The starting design was a 69-residue minibinder directed at an N-acetyltransferase from Paenibacillus, possibly represented here by a single domain. It had no reliably modelled position on that target, so none of its contacts could be assigned. All structures and changes in binding described below came from computation, not experiment.

Target sequence: MNIRLMEERDQDSMIELWLRGSEQAHHFIPMEYWSSKQSEMKNVYLPMSESYVLEIDGHIRGFISIVGSYLAALFIDPEYQSQGYGRKLLDHIKSRQERLELKVYKANEQAVQFYSRHGFKVQQEMLDPDTRQPEYLMEWTKSK

Starting binder sequence: EDEELYRVLRRFYSKETSRRLLEVIREHGLVPELREELREFLENGSIDGIPQFLFQFLQENVGDFRARI

Co-folded model of the target and the binder:
Amino acid sequence: MNIRLMEERDQDSMIELWLRGSEQAHHFIPMEYWSSKQSEMKNVYLPMSESYVLEIDGHIRGFISIVGSYLAALFIDPEYQSQGYGRKLLDHIKSRQERLELKVYKANEQAVQFYSRHGFKVQQEMLDPDTRQPEYLMEWTKSK
Amino acid sequence: EDEELYRVLRRFYSKETSRRLLEVIREHGLVPELREELREFLENGSIDGIPQFLFQFLQENVGDFRARI
């Protein structure tokens, strides 16, 4: 198991993982929504971000993306979930940050619970205008 | 074309990414709004904060690809 900075050659694998993860975790949103954003994810979103990949036996099985203090993405291969890899990626980022914030759909109960267990607290509930789904703004601050 | 904005983007992103970002901003008619908000941001923030500012600007005005788990 290895965590390293994303390289350009990783982007297609990351997009594939992101789509499979979205299909699993965001089933309450039509898959067309995520599929329609592939090009922007690859050509705009990922290049704008600082991303780290989790690699197991030469394959990308997870990644985490940040932009400043905003945690933009955290995905684990569905077949590799519940093995502590999400925490390992998150801990990698936390060691470099004083504060993190994120948005998570309220209906994604597993993700809300995951972030809560890892020190994030709900700050605000709002509506995502694109998907019309309720979402939480959550924040983590490094303890003294 | 806005050469000033392009030079700002090029401090943080490749030529290809900077061109794509500027294209998206222009297609949505957002160049004047970005210039105003960026100038205002820089009065109180640092240059190192521009990537997060720009990302949030795009999320608010163009739409986003929220990756949530």

## Mutant 1

The binder received valine in place of Ile69, the last residue of its C-terminal loop, which had no assignable contacts. Predicted affinity was essentially unchanged, and the starting design remained the parent sequence. Val69 only grazed the target's His26, Leu74, Val104, Asn108 and Tyr115, probably too lightly to matter.

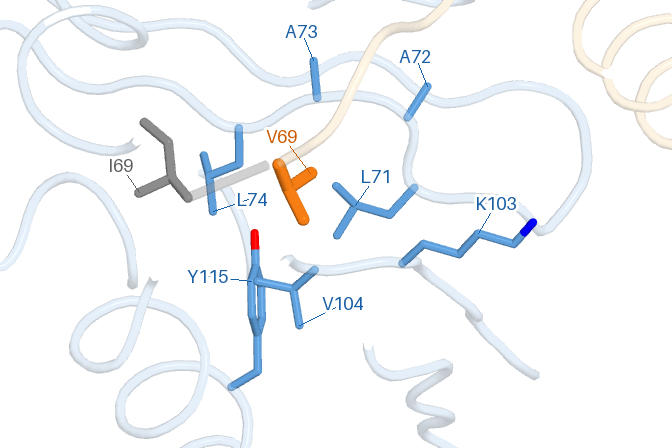
Valine (orange) in place of Ile69 (gray), with target residues in blue, including Leu74, Val104 and Tyr115. Each close-up shows one of several predicted models, with close polar atoms joined by dashes; the text counts only contacts that most of the models share.

## Mutant 2

Histidine was introduced in place of Phe65, another binder loop residue without known partners. The predicted effect was neutral, and the substitution was not kept. His65 hydrogen-bonded to the target's Lys37 and lay against Lys37, Glu40 and Tyr45, but these contacts brought no evident advantage.

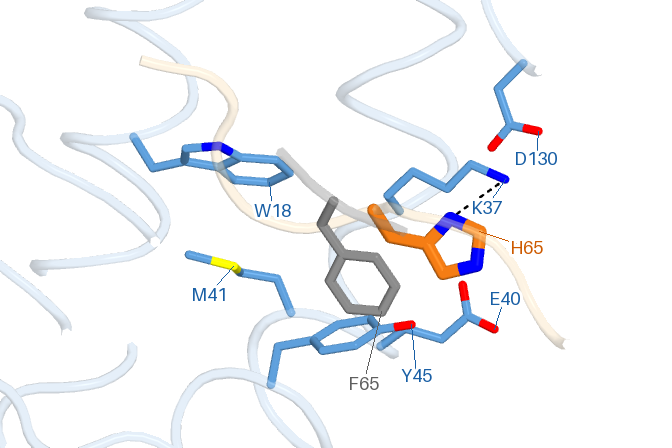
Histidine in place of Phe65, shown with target Lys37, Glu40 and Tyr45.

## Mutant 3

This mutant had tyrosine in place of Pro51, in the fourth helix of the still unplaced binder. Predicted affinity was lower, so the parent sequence stood. The mutant also lacked a dependable pose, leaving no contacts to explain the decline.

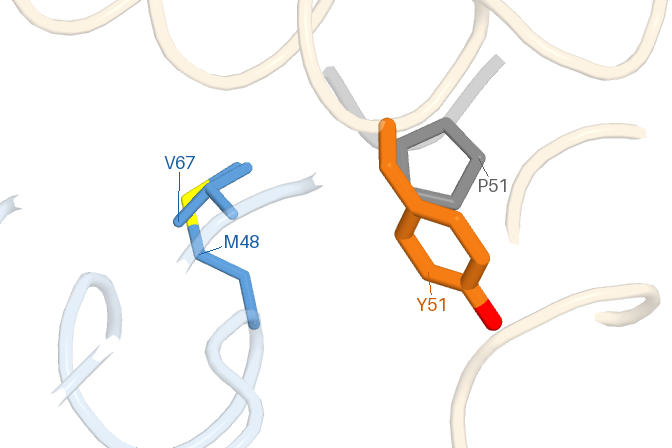
Tyrosine in place of Pro51, shown with target Met48 and Val67.

## Mutant 4

The binder loop, whose contacts remained undefined, took methionine in place of Ala67 and asparagine in place of Ile69. The pair was expected neither to help nor to hurt and was set aside. Met67 rested on the target's Met41, Tyr45, Ala72 and Ala73, while Asn69 merely brushed the region around Leu74 and Tyr115. Hydrophobic contact at position 67 was apparently insufficient in this combination.

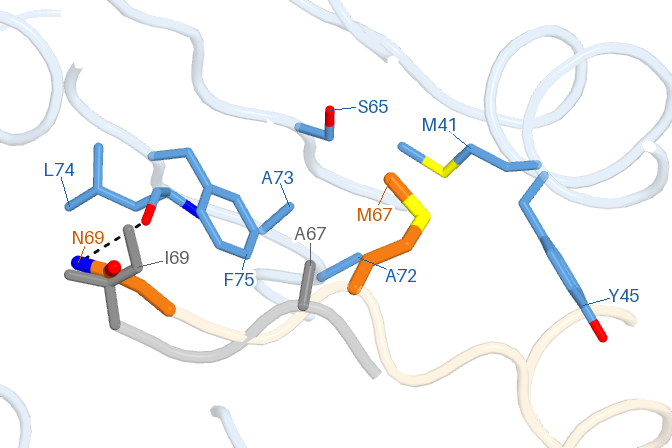
Methionine in place of Ala67 and asparagine in place of Ile69, with target Met41, Tyr45, Ala72 and Leu74.

## Mutant 5

Methionine in place of Gln59, in the binder's fourth helix, was combined with isoleucine in place of Phe65. Neither original residue had an established partner. Predicted affinity stayed about level, and the parent sequence was retained. Met59 leaned on the target's Tyr70, but Ile65 found no consistent contact, suggesting a poorly anchored loop.

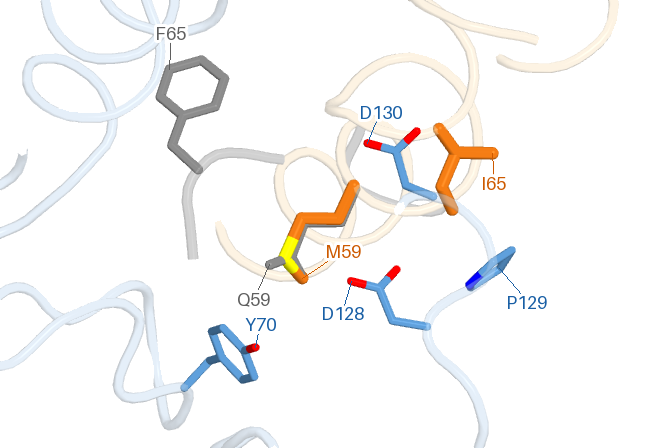
Methionine in place of Gln59 and isoleucine in place of Phe65, with target Tyr70, Asp128 and Asp130, the old binder being overlaid on the new pose.

## Mutant 6

The substitutions were glutamate in place of Leu21, in the binder's second helix, and aspartate in place of Ala67, again with no prior contacts defined. They were computed to be unfavorable and were dropped. No reliable pose emerged. Charging two nonpolar positions may have disturbed folding or docking, but there were no contacts to confirm this.

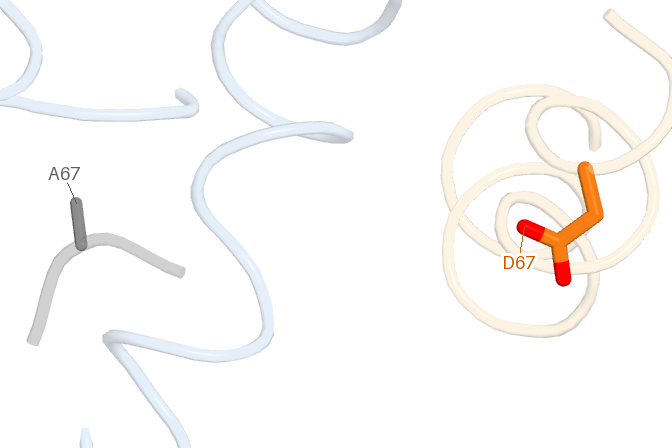
Aspartate in place of Ala67, with the old binder overlaid on the new pose and no target residue near enough to draw.

## Mutant 7

Two conservative substitutions entered the unplaced binder loop: leucine in place of Phe65 and lysine in place of Arg68. The predicted effect was negligible, and neither was carried forward. Leu65 met the target's Tyr45, and Lys68 lay against its Lys103. Both preserved the character of the residues they replaced, which may explain the similar result.

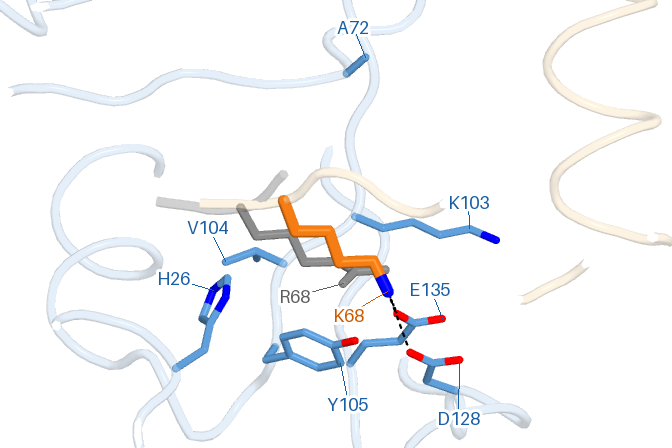
Lysine in place of Arg68, shown with target Lys103, Tyr105, Asp128 and Glu135.

## Mutant 8

This mutant carried valine in place of Leu21 and alanine in place of Arg68, shortening two binder side chains that had no assigned contacts. Predicted affinity was higher, and it became the parent sequence. Val21 sat against the target's Met48, and Ala68 lightly touched His26, Leu74, Phe75, Asn108 and Tyr115. Removing a long, charged side chain may have let the loop approach this largely uncharged pocket, although the two substitutions were not tested separately.

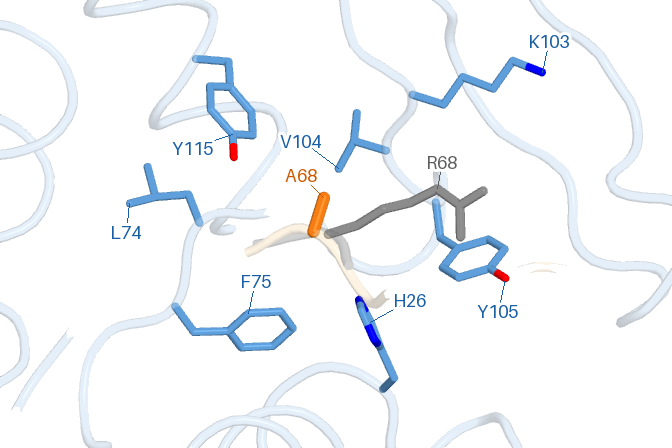
Alanine in place of Arg68, shown with target His26, Leu74, Phe75 and Tyr115.

## Mutant 9

The binder was given serine in place of Gln52 and tyrosine in place of Ala67. Gln52, in the fourth helix, had lain on the target's Val67 and Tyr70 and hydrogen-bonded to Glu101 and the Ser69 backbone; Ala67 had just reached His26. The pair was predicted to destabilize the complex greatly and was rejected. The binder lost its defined position. Serine was probably too short to reproduce the glutamine's bonds, and tyrosine may have crowded the loop.

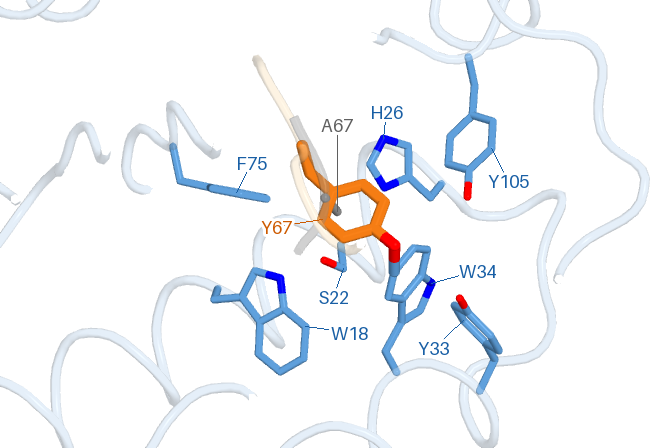
Tyrosine in place of Ala67, shown with target Trp18, His26, Trp34 and Phe75.

## Mutant 10

Asparagine in place of Leu58 accompanied isoleucine in place of Asp64. Leu58, in the binder's fourth helix, had rested on the target's Met48. Asp64, in the loop, had hydrogen-bonded to target Tyr105 while lying near the similarly charged Asp128. Predicted affinity was far lower, so the parent sequence stayed. The mutant could not be placed reliably. Loss of a hydrophobic contact at 58 or a branched residue constraining the loop at 64 could each have been responsible.

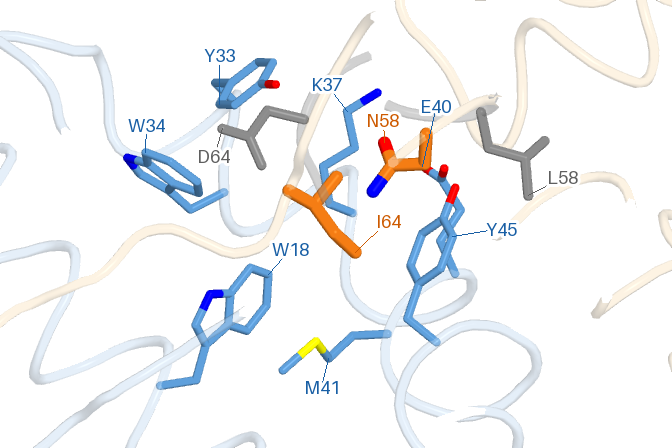
Asparagine in place of Leu58 and isoleucine in place of Asp64, with target Tyr33, Trp34, Met41 and Tyr45.

## Mutant 11

The binder took glutamate in place of Gln59, which had both packed against and hydrogen-bonded to target Tyr70, and isoleucine in place of Phe65, which had contacted target Tyr45. The predicted effect was positive, and both joined the parent sequence. Glu59 preserved the Tyr70 interactions. Ile65 nestled against the target's Trp18, Met41 and Tyr45, with a backbone hydrogen bond to Trp18, and binder Ala67 gained contact with target Ala73. The loop appeared better seated, but isoleucine alone could not be credited: in mutant 5, with different companions, it had brought no predicted gain.

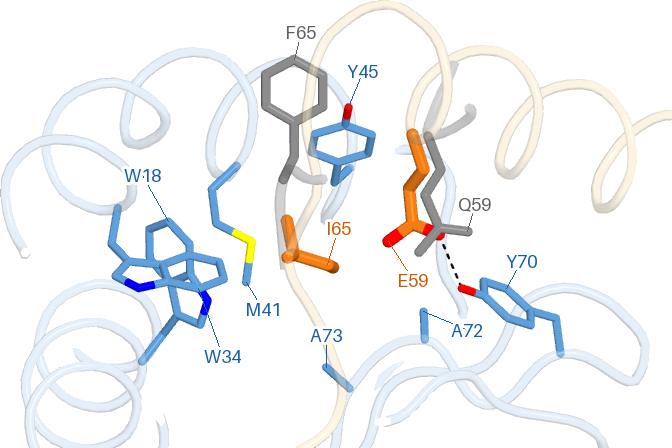
Glutamate in place of Gln59 and isoleucine in place of Phe65, with target Trp18, Met41, Tyr45 and Tyr70.

## Mutant 12

Here the binder had phenylalanine in place of Gln52 and glutamine in place of Ala68. Gln52 had retained its contacts with target Val67, Ser69, Tyr70 and Glu101, while Ala68 had formed a backbone-to-backbone hydrogen bond with target Leu74 and touched Phe75. The combination was computed to be highly unfavorable and was discarded. No trustworthy pose remained. Phenylalanine could not supply side-chain hydrogen bonds, and glutamine was possibly too large where the two backbones met.

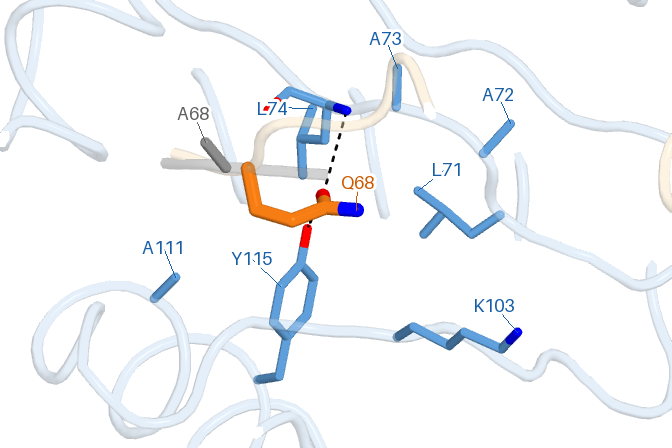
Glutamine in place of Ala68, shown with target Ala73, Leu74, Ala111 and Tyr115.

## Mutant 13

Proline in place of Glu60 was paired with glutamate in place of Ala68. Glu60, in the binder's fourth helix, had only skimmed target Lys103 and Pro129; Ala68 had sat against target Leu74 and Phe75. These substitutions were expected to hurt severely and were not adopted. The binder's placement again became uncertain. Proline may have distorted the helix, and glutamate may have forced bulk and charge into a close nonpolar contact.

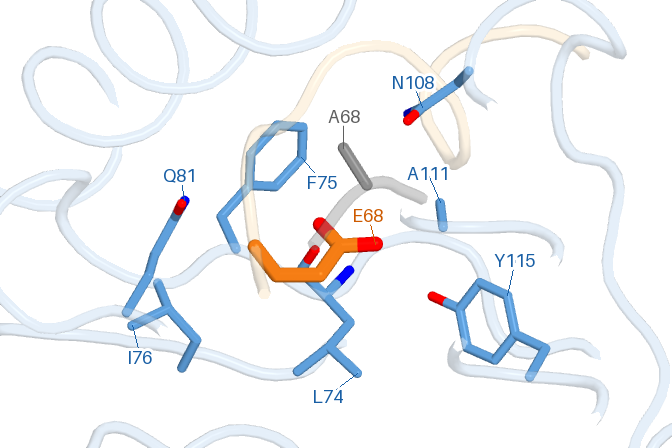
Glutamate in place of Ala68, with target Leu74, Phe75 and Tyr115, the mutant being overlaid on the earlier design's pose.

## Mutant 14

This mutant combined glutamate in place of Thr17 with alanine in place of Leu58. Thr17, in the binder's second helix, had touched target Pro47. Leu58 had covered target Tyr45 and Met48 and made a backbone hydrogen bond to Tyr45. Predicted affinity was much lower, and the parent sequence was kept. The mutant had no dependable pose. As in mutant 10, losing leucine may have exposed a hydrophobic patch, though both mutants carried a second substitution.

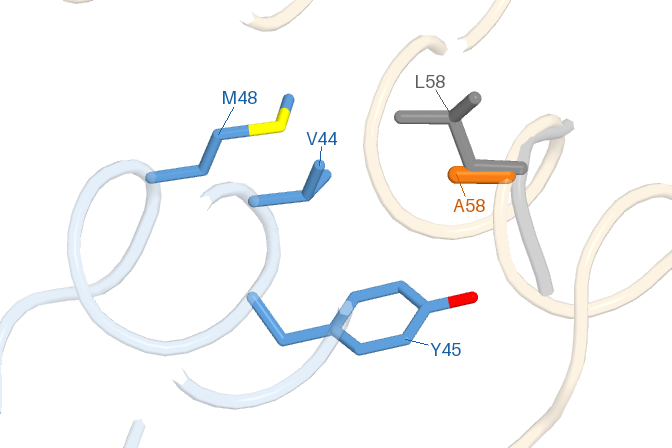
Alanine in place of Leu58, shown with target Val44, Tyr45 and Met48.

## Mutant 15

The sole substitution was histidine in place of Arg66. This binder loop residue had formed salt bridges with target Asp128 and Glu135, hydrogen-bonded to Tyr105, and lain against His26, Trp34, Tyr105 and the like-charged Lys103. Predicted affinity hardly moved, so arginine stayed. His66 hydrogen-bonded to Glu135 and the Lys103 backbone and packed along Lys103, Val104, Tyr105 and Glu135. These interactions, with less repulsion from Lys103, plausibly offset the lost salt bridges.

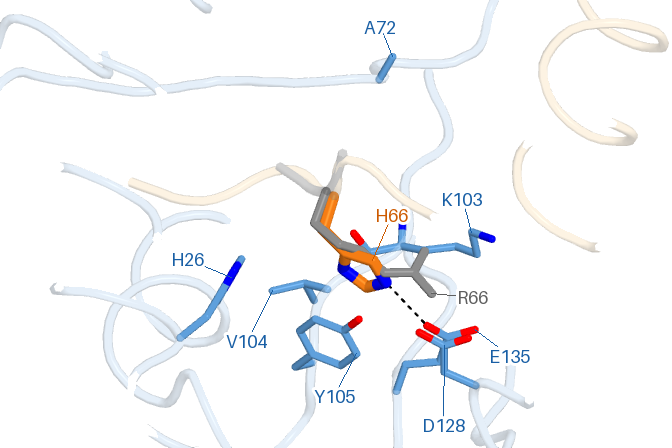
Histidine in place of Arg66, shown with target Lys103, Tyr105, Asp128 and Glu135.

## Mutant 16

The binder received arginine in place of Glu59, the partner of target Tyr70, and glutamate in place of Ile69, which had nestled among target Leu74, Ala111 and Phe114. The predicted effect was strongly negative, and the mutant was rejected. Arg59 kept the Tyr70 interactions but brought positive charge against target Lys103, while Glu69 retained only Phe114. Binder Gln52 lost target Val67, and binder Gln56 lost Tyr70 and Glu101. Gains elsewhere, including binder Val21 and Val24 reaching target Val44, apparently did not offset the likely repulsion and poorer hydrophobic fit.

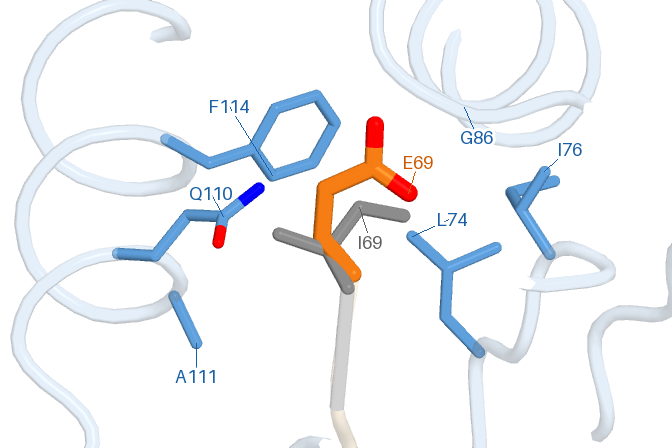
Glutamate in place of Ile69, shown with target Leu74, Ile76, Ala111 and Phe114.

## Mutant 17

Tyrosine was introduced in place of Phe55, which had projected from the binder's fourth helix onto target Tyr45, Met48, Val67, Tyr70 and Ala72. It was computed to be neutral and was not retained. Tyr55 kept these contacts except Met48 and added no hydrogen bond, suggesting that the shared aromatic ring did most of the work.

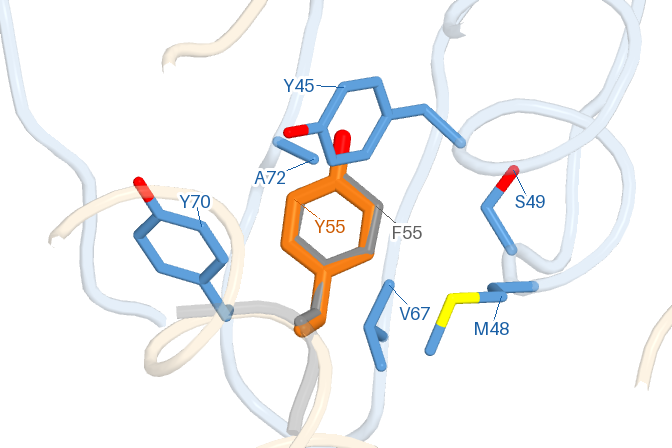
Tyrosine in place of Phe55, shown with target Tyr45, Met48, Val67 and Tyr70.

## Mutant 18

The binder loop took glycine in place of Asp64. The aspartate had hydrogen-bonded to target Tyr105 and, through both side chain and backbone, to Tyr33, while lying near the acidic Asp128 and Asp130. The substitution was predicted to stabilize the complex greatly and entered the parent sequence.

Gly64 kept only the backbone bond to Tyr33. Binder Ala67 gained packing against target Tyr115, and Ala68 gained a backbone hydrogen bond to it. Meanwhile, binder Leu58 and Ile65 stopped packing on target Tyr45, and Ile65 lost its bond to Trp18. Relief of charge repulsion probably outweighed these losses. Glycine's flexibility may also have mattered, since isoleucine had removed the same charge in mutant 10 without a predicted benefit, albeit alongside a substitution at Leu58.

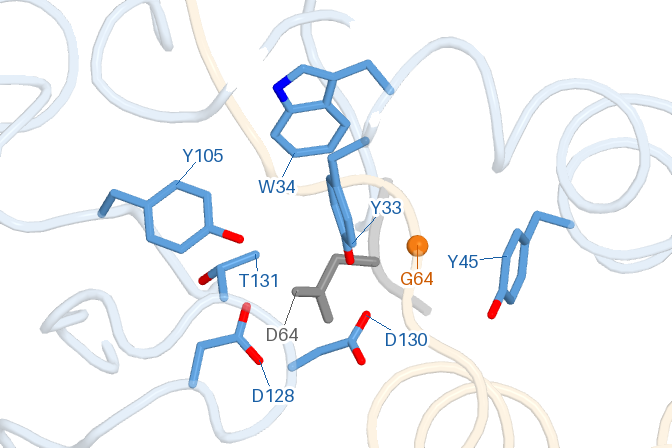
Glycine in place of Asp64, shown with target Tyr33, Tyr105, Asp128 and Asp130.

## Mutant 19

Valine in place of Ile69 was tested again, with the binder's isoleucine now packed among target Leu74, Ile76, Gln110, Ala111 and Phe114. Predicted affinity was about the same, and isoleucine was kept. Val69 reached only Ala111 and Phe114, so a smaller hydrophobic side chain appeared adequate.

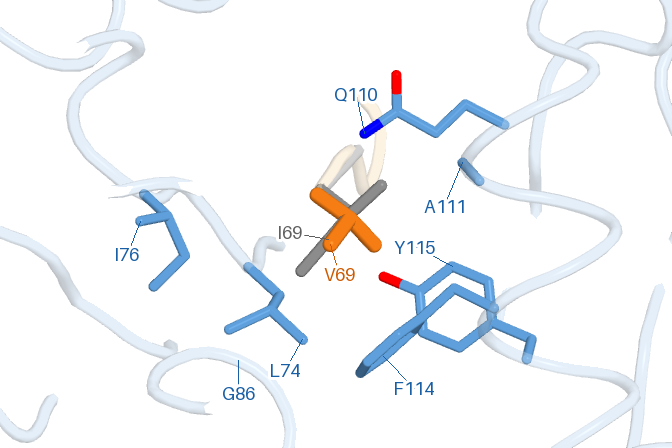
Valine in place of Ile69, shown with target Leu74, Ile76, Ala111 and Phe114.

## Final design and target preferences

Mutant 18 was the best design overall, with a confidently modelled interface and far higher predicted affinity than the start. It carried valine in place of Leu21, glutamate in place of Gln59, glycine in place of Asp64, isoleucine in place of Phe65 and alanine in place of Arg68.

Final binder sequence: EDEELYRVLRRFYSKETSRRVLEVIREHGLVPELREELREFLENGSIDGIPQFLFQFLEENVGGIRAAI

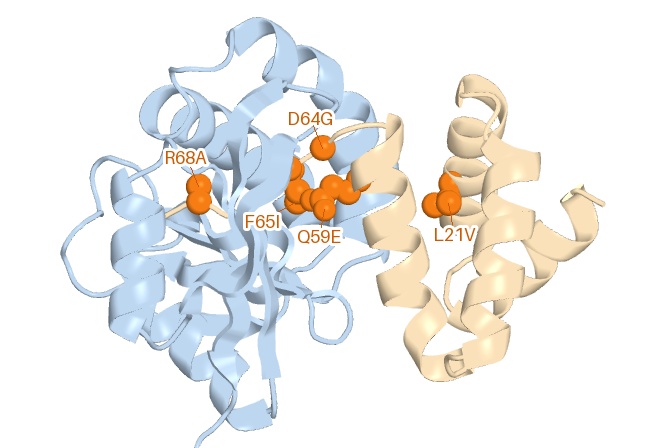
The final complex, with the target pale blue, the binder pale orange and side chains that differ from the start as orange spheres.

The predictions favored a binder that presented a hydrophobic helical face and laid its C-terminal loop against the target's strands. An aromatic ring at binder position 55 and leucine at 58, joined by Tyr13 and Val21, covered the target surface around Met48. Beside them, binder Gln52 hydrogen-bonded to target Ser69 and Glu101, Glu59 engaged Tyr70, and Glu60 formed a salt bridge with Lys103.

In the loop, the clearest predicted preference was for glycine over aspartate at 64, near the target's acidic Asp128 and Asp130. Isoleucine at 65 fitted against target Trp18, Met41 and Ala72, and either arginine or histidine at 66 could engage target Glu135. Alanines at 67 and 68 suited the close approach to target Leu74, Phe75 and Tyr115, and either isoleucine or valine at 69 served against Ala111 and Phe114.

The predictions argued against negative charge at binder position 64. Less certainly, because the evidence came from paired substitutions, they also disfavored replacing Gln52, shrinking Leu58 or making it polar, positive charge at 59, proline at 60, tyrosine at 67, long side chains at 68, and acidic residues at the nonpolar positions 21, 67 and 69.